Scientist: The target is a predicted metal-binding, possibly nucleic acid-binding protein from Methylacidiphilum, and the sequence may be one domain of it.
Target sequence: MKILTSMLAEETLVIDNDISSSILDLKEPHLKESSSIRIHLTAYKDDQTVYVYGTLKTSILIQCGRCCNWFEYPIEVPHFKFQLTPPLPVEIDLTERIREDILLALPMIGFCGPNVANGCFGKDLFNEQNKEKSIHGEGIWKVLEKIKKR
Starting binder, a 92-residue minibinder: GNEELLKLVEQIMKNFKKYLKDGNDEELEKEIKKDLKELMKLVEKKLPKGQQFIIILEIFYIMRIFRAGKTERGKKKIMENLEILKEMVKKL

A model of the two together, with the target as the first chain:
């Protein structure tokens, strides 16, 4: 996603586009591309500094951590921000920043539903095995839950 | 058993702290990535499948952030998740 710096000299630029999800370069076996990335950005230049702000929206297919079925997970970055100080290039490439914001918004683990009765028909494989070997599995899970609540 | 896993996690954390200090040393980056892959293999070899799952996902998450970019936000996130990984391994 590139912006010509000369277009910002006298005016604010509004960008409302779809870009390819291939920029995400997903390399994890439990993640797959699904939809394009919808961007709605405002770019302007003030005192030789370029500012870009707006929203990013996409969706990713995630393999459920409970049932292993694939489901669509929506991602929204509601407060995308970027700035670039001089010297300004001829073109400003936002691709790496967009990729980073989306990849950081993706969860470590996803679940397709709250439990088996509500559209997730697999067992909680982690909980089932941990109940049989309770102390060790429970400890790891508690660490994750404690940290995620912060 | 879990001593070898913990030593490797602590080595990764030590090298990542040095990476933060020395301004994106390419040799340290390669070593950290190599050690993360080695850690994944060691987890698969040494741990029962029930304990592997969440630790492997955490390793994949750290590697994702490394690929996403080298911003201060990304570096902070890697350090936080290395601490999570260390705590997970200690609870084994």
């Amino acid at each position: 996603m590139k912006i010509l710096t000369s277009m910002l000299a006298e005016e604010t630029l509004v960008i409302d586009n779809d870009i390819s999800s291939s920029i995400l370069d997903l390399k994890e076996p439990h993640l797959k591309e699904s939809s394009s990335i919808r961007i709605h950005l405002t770019a302007y230049k003030d005192d030789q500094t370029v500012y870009v702000y707006g929203t990013l929206k996409t969706s990713i297919l995630i393999q459920c951590g409970r049932c292993c079925n694939w489901f669509e997970y929506p991602i929204e970055v509601p407060h995308f921000k970027f700035q670039l100080t001089p010297p300004l290039p001829v073109e400003i490439d936002l691709t790496e920043r967009i990729r980073e914001d989306i990849l950081l918004a993706l969860p470590m683990i996803g679940f397709c539903g709250p439990n088996v009765a509500n559209g997730c028909f697999g067992k909680d494989l982690f909980n089932e095995q941990n109940k049989e070997k309770s102390i060790h599995g429970e400890g790891i899970w508690k660490v994750l839950e404690k940290i995620k609540k912060r | 058993g879990n001593e070898e896993l913990l030593k490797l996690v602590e080595q990764i954390m030590k090298n990542f702290k040095k990476y933060l200090k020395d301004g994106n040393d390419e040799e340290l980056e390669k070593e950290i990535k190599k050690d993360l892959k080695e850690l994944m293999k060691l987890v698969e070899k040494k741990l029962p499948k029930g304990q592997q799952f969440i630790i492997i996902l955490e390793i994949f998450y750290i590697m994702r952030i490394f690929r996403a970019g080298k911003t201060e936000r990304g570096k902070k996130k890697i350090m936080e998740n290395l601490e999570i990984l260390k705590e997970m391994v200690k609870k084994l």
Every structure and binding effect discussed here is computed by models; none of it has been measured in a laboratory.

Scientist: The first mutant combines Q51P in helix 3 and E87R in helix 4. In the template, binder Gln51 only grazes target His136, Gly137 and Ile140, while Glu87 packs against Val143. What happens?

Colleague: The pair is predicted to weaken binding, so the template stays. Neither Pro51 nor Arg87 keeps a steady target contact, and Ile54 of the binder loses Met108. Proline fits poorly inside a helix, which may contribute, but the two substitutions can't be separated here.

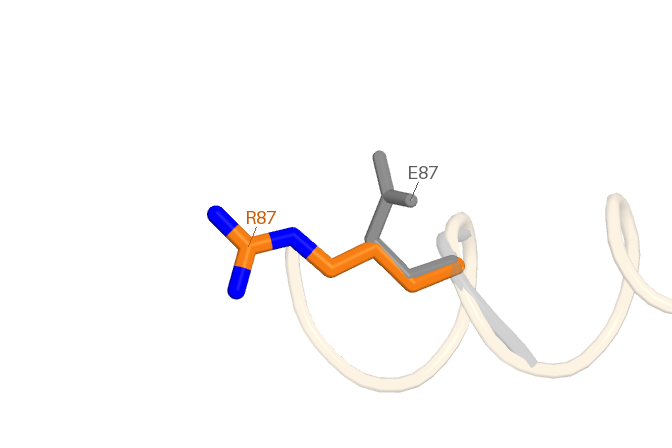
E87R, with the old side chain gray and the new one orange, the old binder laid onto the new pose; no target residue is close enough to be drawn. These views use one predicted model apiece and draw its polar contacts as dashes; a bond that most other predictions lack is treated as absent in the text.

Scientist: Next, I54T and F60M, both in helix 3. Ile54 sits among target Met108, Ile140, Trp141 and Leu144, and Phe60 lies against Glu28 and Pro29. How does this mutant do?

Colleague: It ranks worse than the template, which is kept. The binder shifts in its pose. Thr54 has no steady contact, Met60 just brushes Glu28 and His30, and Arg64 loses Leu103. Threonine is smaller and more polar than isoleucine, so it probably suits that greasy pocket less well. How much F60M adds is unknown.

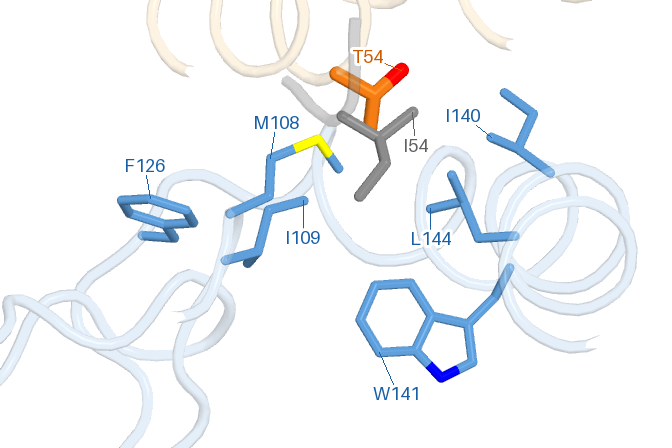
I54T, drawn with target residues Met108, Ile109, Phe126, Ile140, Trp141 and Leu144.

Scientist: Then E58K in helix 3 with K91T in helix 4. Glu58 packs on target Met108, and Lys91 on Gly139, Ile140 and Val143. Does the swap matter?

Colleague: Hardly: predicted affinity is about level with the template, which carries on unchanged. Lys58 still rests on Met108, whereas Thr91 has no steady contact. The pose moves, and Phe53 picks up His136 and Ile140 as Ile54 gives up Leu144. Perhaps the new packing offsets the old, though the contacts don't settle it.

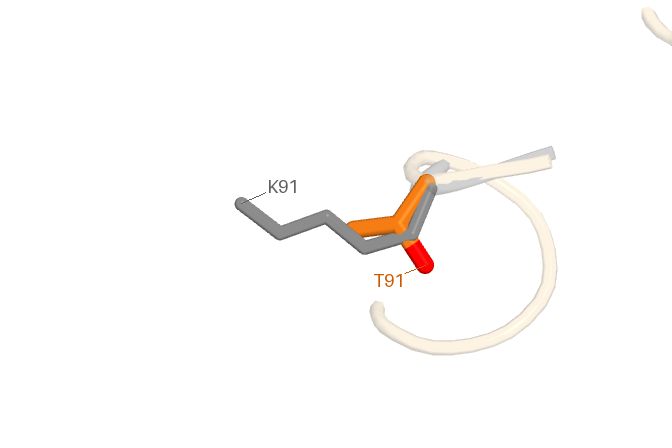
K91T, with the old binder laid onto the new pose; no target residue is close enough to be drawn.

Scientist: What about R64H in helix 3 together with E87V in helix 4? Arg64 does a lot in the template: it forms a salt bridge with target Glu28, packs on Glu28 and Leu103, and its side chain hydrogen-bonds to the backbone of Leu106 and Pro107. Glu87 packs on Val143.

Colleague: This mutant scores far below the template, so neither substitution is carried forward. The model can't place the binder reliably, which means no new contacts can be read for His64 or Val87. Histidine is shorter than arginine and mostly uncharged at neutral pH, so a weakened link to Glu28 is a plausible cause. E87V may share the blame.

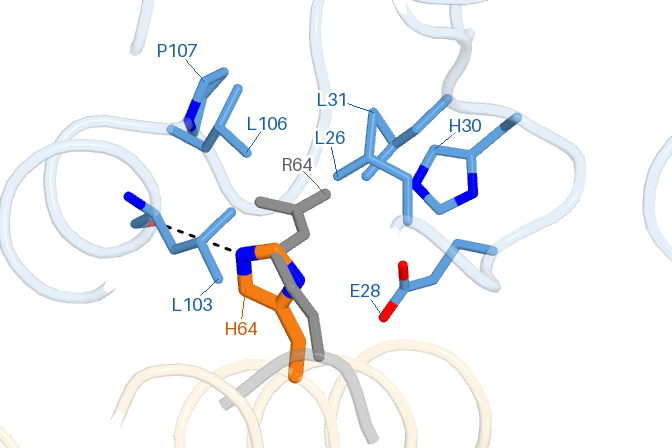
R64H, drawn with target residues Leu26, Glu28, His30, Leu31, Leu103, Leu106 and Pro107.

Scientist: Now a single substitution, A68Y in helix 3. Ala68 packs on target Glu100 and Leu103. Does a large aromatic ring help there?

Colleague: It is predicted to weaken binding, and alanine stays in the template. Tyr68 does gain a hydrogen bond to Asp25 and packs on Arg99 and Leu103, but the packing on Glu100 goes. The likeliest reason is bulk: tyrosine is much larger than alanine, and one extra hydrogen bond doesn't seem to repay that.

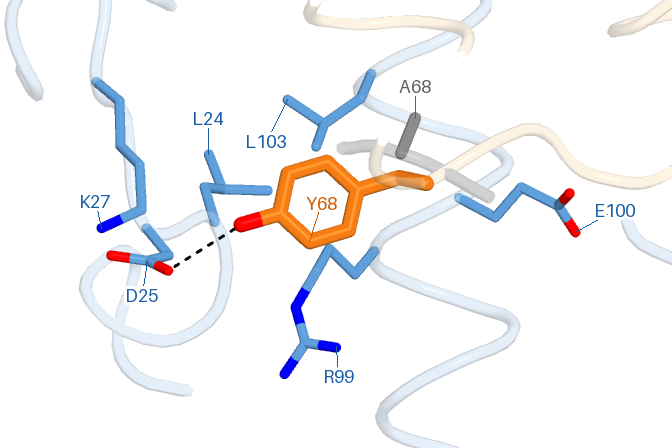
A68Y, drawn with target residues Leu24, Asp25, Lys27, Arg99, Glu100 and Leu103.

Scientist: Moving along helix 4, K77I. Lys77 does no more than skim target Leu104. Is a greasy side chain any different?

Colleague: Predicted affinity barely moves, and the template keeps its lysine. Ile77 skims Leu104 just as lightly. Elsewhere, Gln51 packs on Ile140, Ile54 loses Met108, and Arg73 loses its salt bridge with Glu100 while moving away from the like-charged Arg97. A residue at the margin of the interface probably has little influence, whatever its polarity.

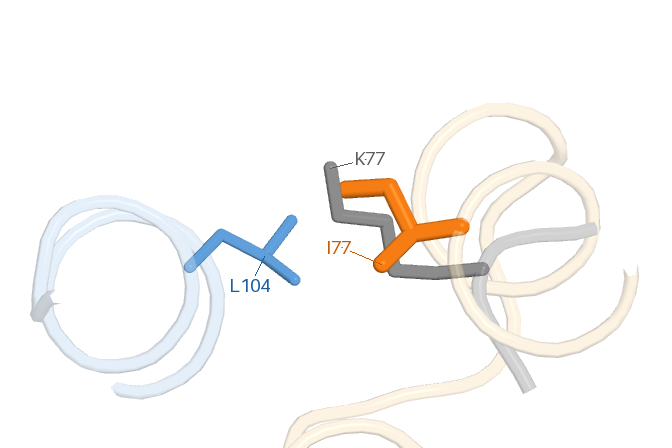
K77I, drawn with target residue Leu104.

Scientist: R67W, in helix 3, also comes alone. Arg67 packs on target Lys27. What does tryptophan do?

Colleague: It brings a large predicted loss, and the template is unchanged. The model finds no dependable placement for this mutant, so Trp67's contacts can't be described. Tryptophan removes a positive charge and adds a bulky ring, and either could hurt. The packing on Lys27 alone doesn't explain so big a drop.

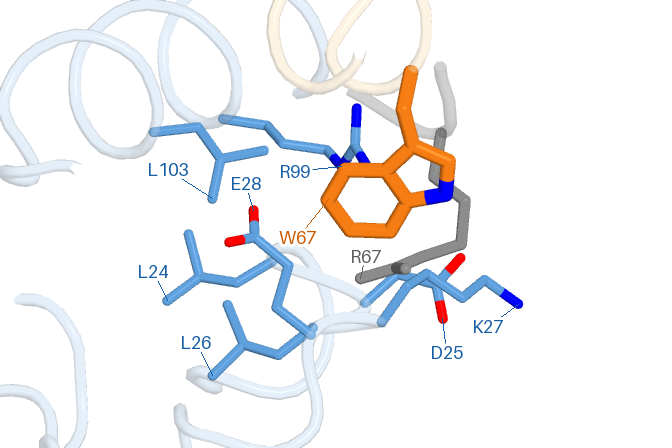
R67W, drawn with target residues Leu24, Asp25, Leu26, Lys27, Glu28, Arg99 and Leu103.

Scientist: The next mutant pairs A68S in helix 3 with T71N in the loop that follows. Ala68 packs on target Glu100 and Leu103, and Thr71 both packs on Glu100 and hydrogen-bonds to it. Both changes look mild. Are they?

Colleague: Not by the predictions: the mutant ranks far worse, and the template holds. Ser68 keeps Leu103 but not Glu100, and Asn71 merely grazes Leu104. Arg73 also loses its salt bridge with Glu100, and Ile54 its packing on Met108, while Arg64 gains Leu106. The common thread is contact lost around the acidic Glu100, a likely cause, though the share of each substitution is unresolved.

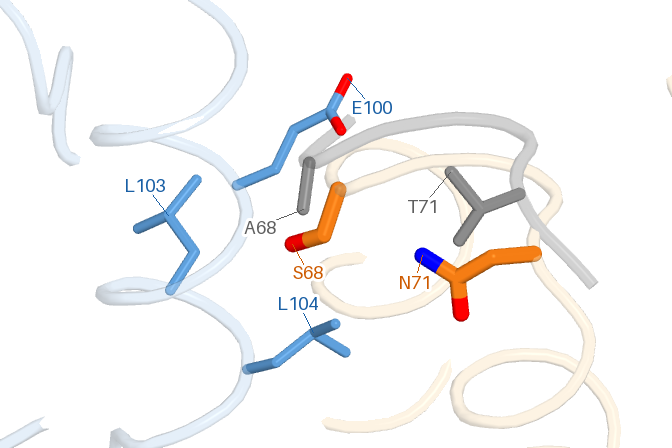
A68S and T71N, drawn with target residues Glu100, Leu103 and Leu104.

Scientist: I84R, in helix 4, is another single substitution. Ile84 packs on target Ile147. How does arginine fare?

Colleague: Binding is predicted to weaken, so isoleucine remains. Arg84 has no steady contact, the pose shifts, and Ile54 loses Leu144. A charged side chain is probably a poor replacement for a hydrophobic one facing another isoleucine.

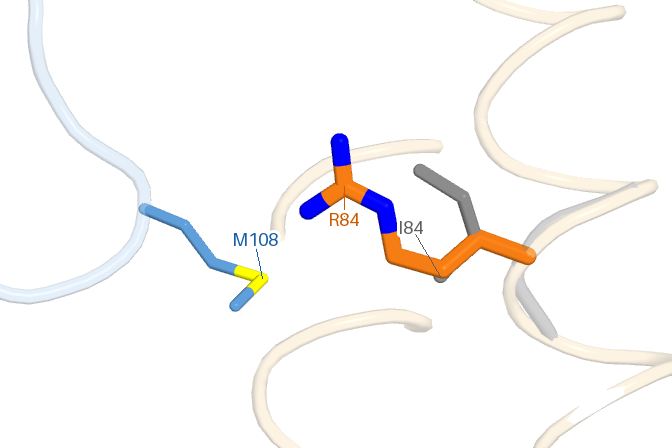
I84R, with the old binder laid onto the new pose, drawn with target residue Met108.

Scientist: G74S is at the start of helix 4. Gly74 only just reaches target Glu100. What does the model make of serine?

Colleague: G74S is predicted to strengthen binding, and it becomes part of the template. Ser74 forms a hydrogen bond to Glu100, although Arg73 loses its salt bridge with that same residue. Glycine has no side chain to offer; serine brings a small hydroxyl, which is the probable source of the gain.

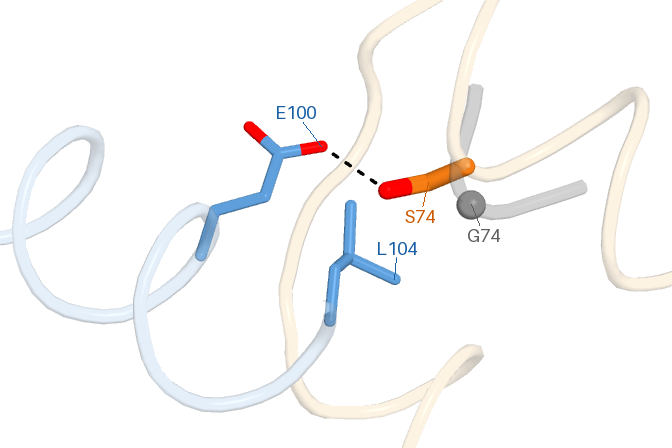
G74S, drawn with target residues Glu100 and Leu104.

Scientist: With Ser74 in the template, consider F53M in helix 3 plus the reversal S74G. Phe53 packs on target Ile109 and Ile140, and Ser74 hydrogen-bonds to Glu100.

Colleague: This mutant scores below the template, which keeps both Phe53 and Ser74. Met53 holds on to Ile140 but not Ile109, and Gly74 is back to a faint touch on Glu100. Losing the serine's hydrogen bond likely accounts for at least part of the drop, since G74S alone gives a predicted gain. Whether F53M does any harm stays open.

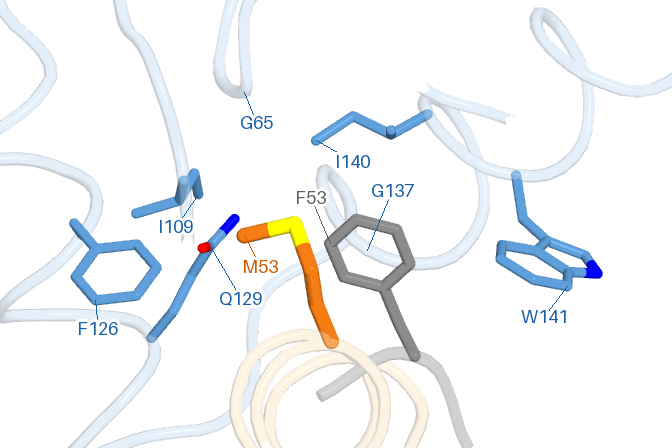
F53M, drawn with target residues Gly65, Ile109, Phe126, Gln129, Gly137, Ile140 and Trp141.

Scientist: Position 53 again, this time F53Y, with I56E in the same helix. Phe53 packs on target Ile109 and Ile140; Ile56 has no steady contact. Does that change the ranking?

Colleague: No real change is predicted, so the template stands. Tyr53 packs on Gly65 in place of the two isoleucines, and Glu56 is as free of the target as Ile56. Tyrosine keeps the aromatic ring, which may be why the swap is tolerated.

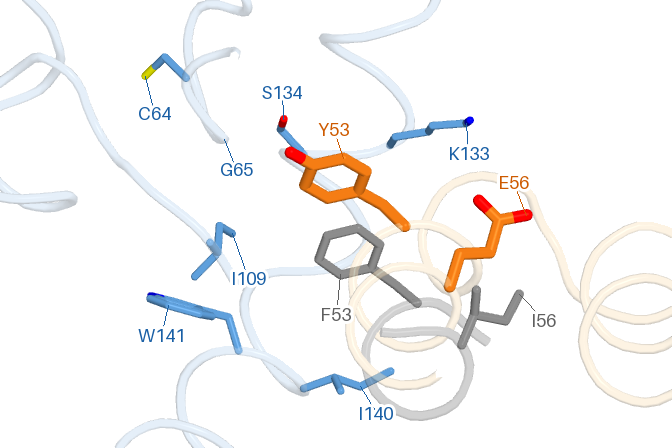
F53Y and I56E, drawn with target residues Cys64, Gly65, Ile109, Lys133, Ser134, Ile140 and Trp141.

Scientist: Then Y61K in helix 3 with S74H in helix 4. Tyr61 packs on target Met108, and Ser74 hydrogen-bonds to Glu100.

Colleague: Predicted affinity falls sharply, and neither substitution is adopted. The binder has no trustworthy placement in the model, so nothing can be said about contacts made by Lys61 or His74. Lysine lacks the aromatic ring that lies against Met108, a plausible weakness, but S74H could matter just as much.

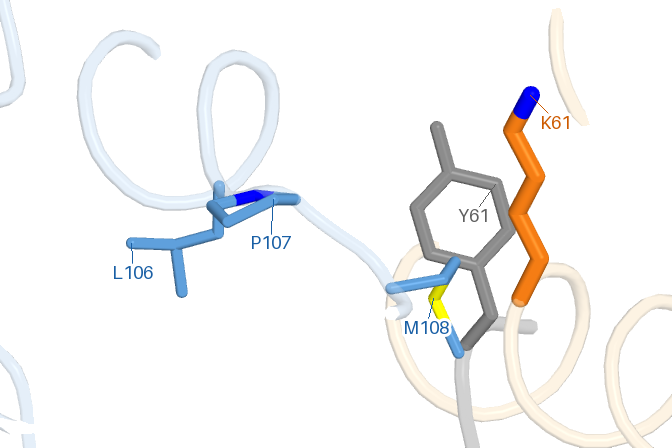
Y61K, drawn with target residues Leu106, Pro107 and Met108.

Scientist: Q51G, on its own in helix 3. In the current template Gln51 has no steady target contact. Does removing the side chain cost anything?

Colleague: Nothing noticeable. The mutant and the template rank about equally, and glutamine stays. Gly51 makes no steady contact either, so there is probably little at this position to lose.

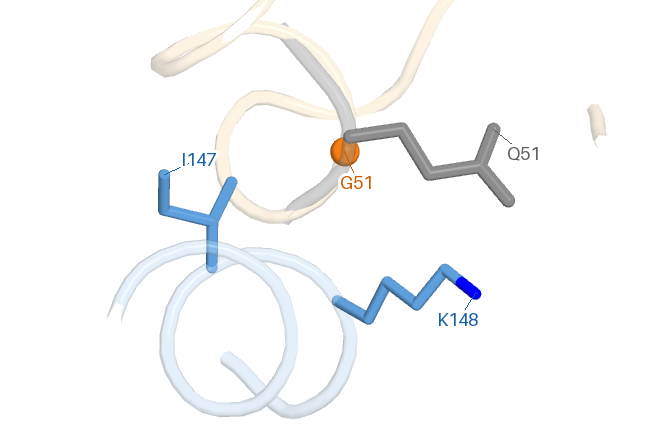
Q51G, with the old binder laid onto the new pose, drawn with target residues Ile147 and Lys148.

Scientist: K33E in helix 2 and F60Y in helix 3 come together. Lys33 has no steady target contact, and Phe60 packs on Glu28 and Pro29. Where does this mutant land?

Colleague: Above the template: binding is predicted to strengthen, and both substitutions are carried forward. Glu33 still has no steady contact, and Tyr60 packs on Glu28 and Pro29 just as phenylalanine does. The listed contacts therefore don't explain the gain, and nothing here shows which substitution is responsible.

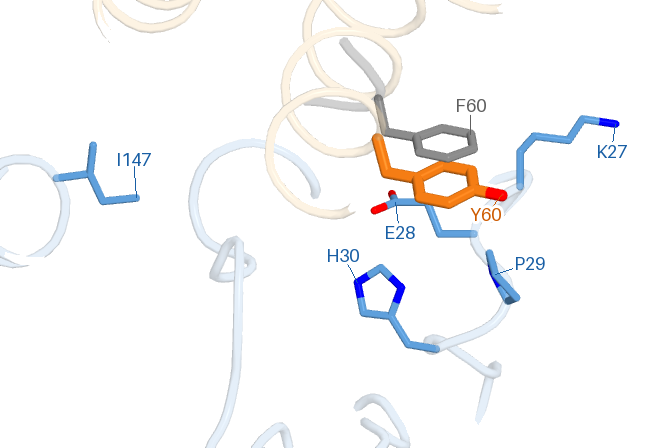
F60Y, drawn with target residues Lys27, Glu28, Pro29, His30 and Ile147.

Scientist: Which design comes out on top overall?

Colleague: That last mutant, which joins G74S, K33E and F60Y. It ranks far better than the starting binder, and its predicted interface is confident.
Best design: GNEELLKLVEQIMKNFKKYLKDGNDEELEKEIEKDLKELMKLVEKKLPKGQQFIIILEIYYIMRIFRAGKTERSKKKIMENLEILKEMVKKL

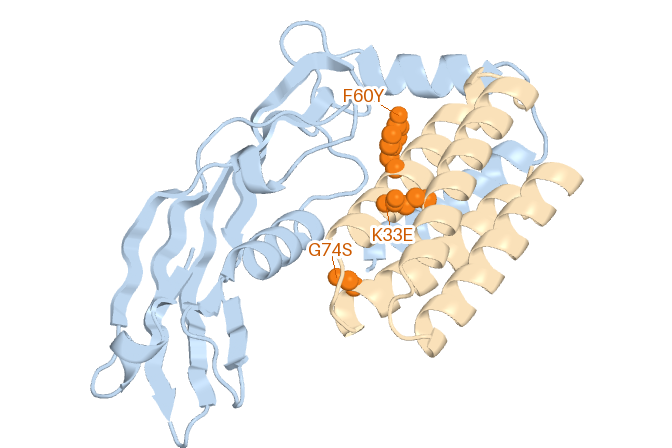
The whole final complex, target pale blue and binder pale orange, with the side chains that differ from the start as orange spheres.

Scientist: So what does this target want from a binder?

Colleague: The predictions favor a hydrophobic strip flanked by well-placed polar and charged groups, mostly on helices 3 and 4.

For the strip, keep Ile54 against Met108, Ile140 and Leu144, and Ile84 against Ile147. The evidence is cleanest at 84, where arginine alone is predicted to hurt; I54T is tested only beside F60M. An aromatic residue looks suitable at 53, where tyrosine is tolerated, and at 60, where tyrosine appears in the best design. Tyr61 on Met108 also seems worth keeping, though its only replacement is tested alongside S74H.

Around target Glu100, small side chains do well. Serine at 74 has the clearest support, as a gain on its own. Alanine suits 68: tyrosine alone ranks worse, and serine does so in company with T71N. Thr71, which hydrogen-bonds to Glu100, is best left alone too.

Arginine is favored at 67, where tryptophan alone is severely unfavorable; in the best design Arg67 forms a salt bridge with target Asp25. Arg64, with its salt bridge to Glu28, looks important as well, but R64H is only seen with E87V.

There is more freedom at 51, where glycine is tolerated though proline appears in a losing pair, and at 77. Lysine at 58 and threonine at 91 are tolerated together. What to avoid is a charge in place of Ile84, bulk at 68 or 67, and giving up the polar contacts to Glu100.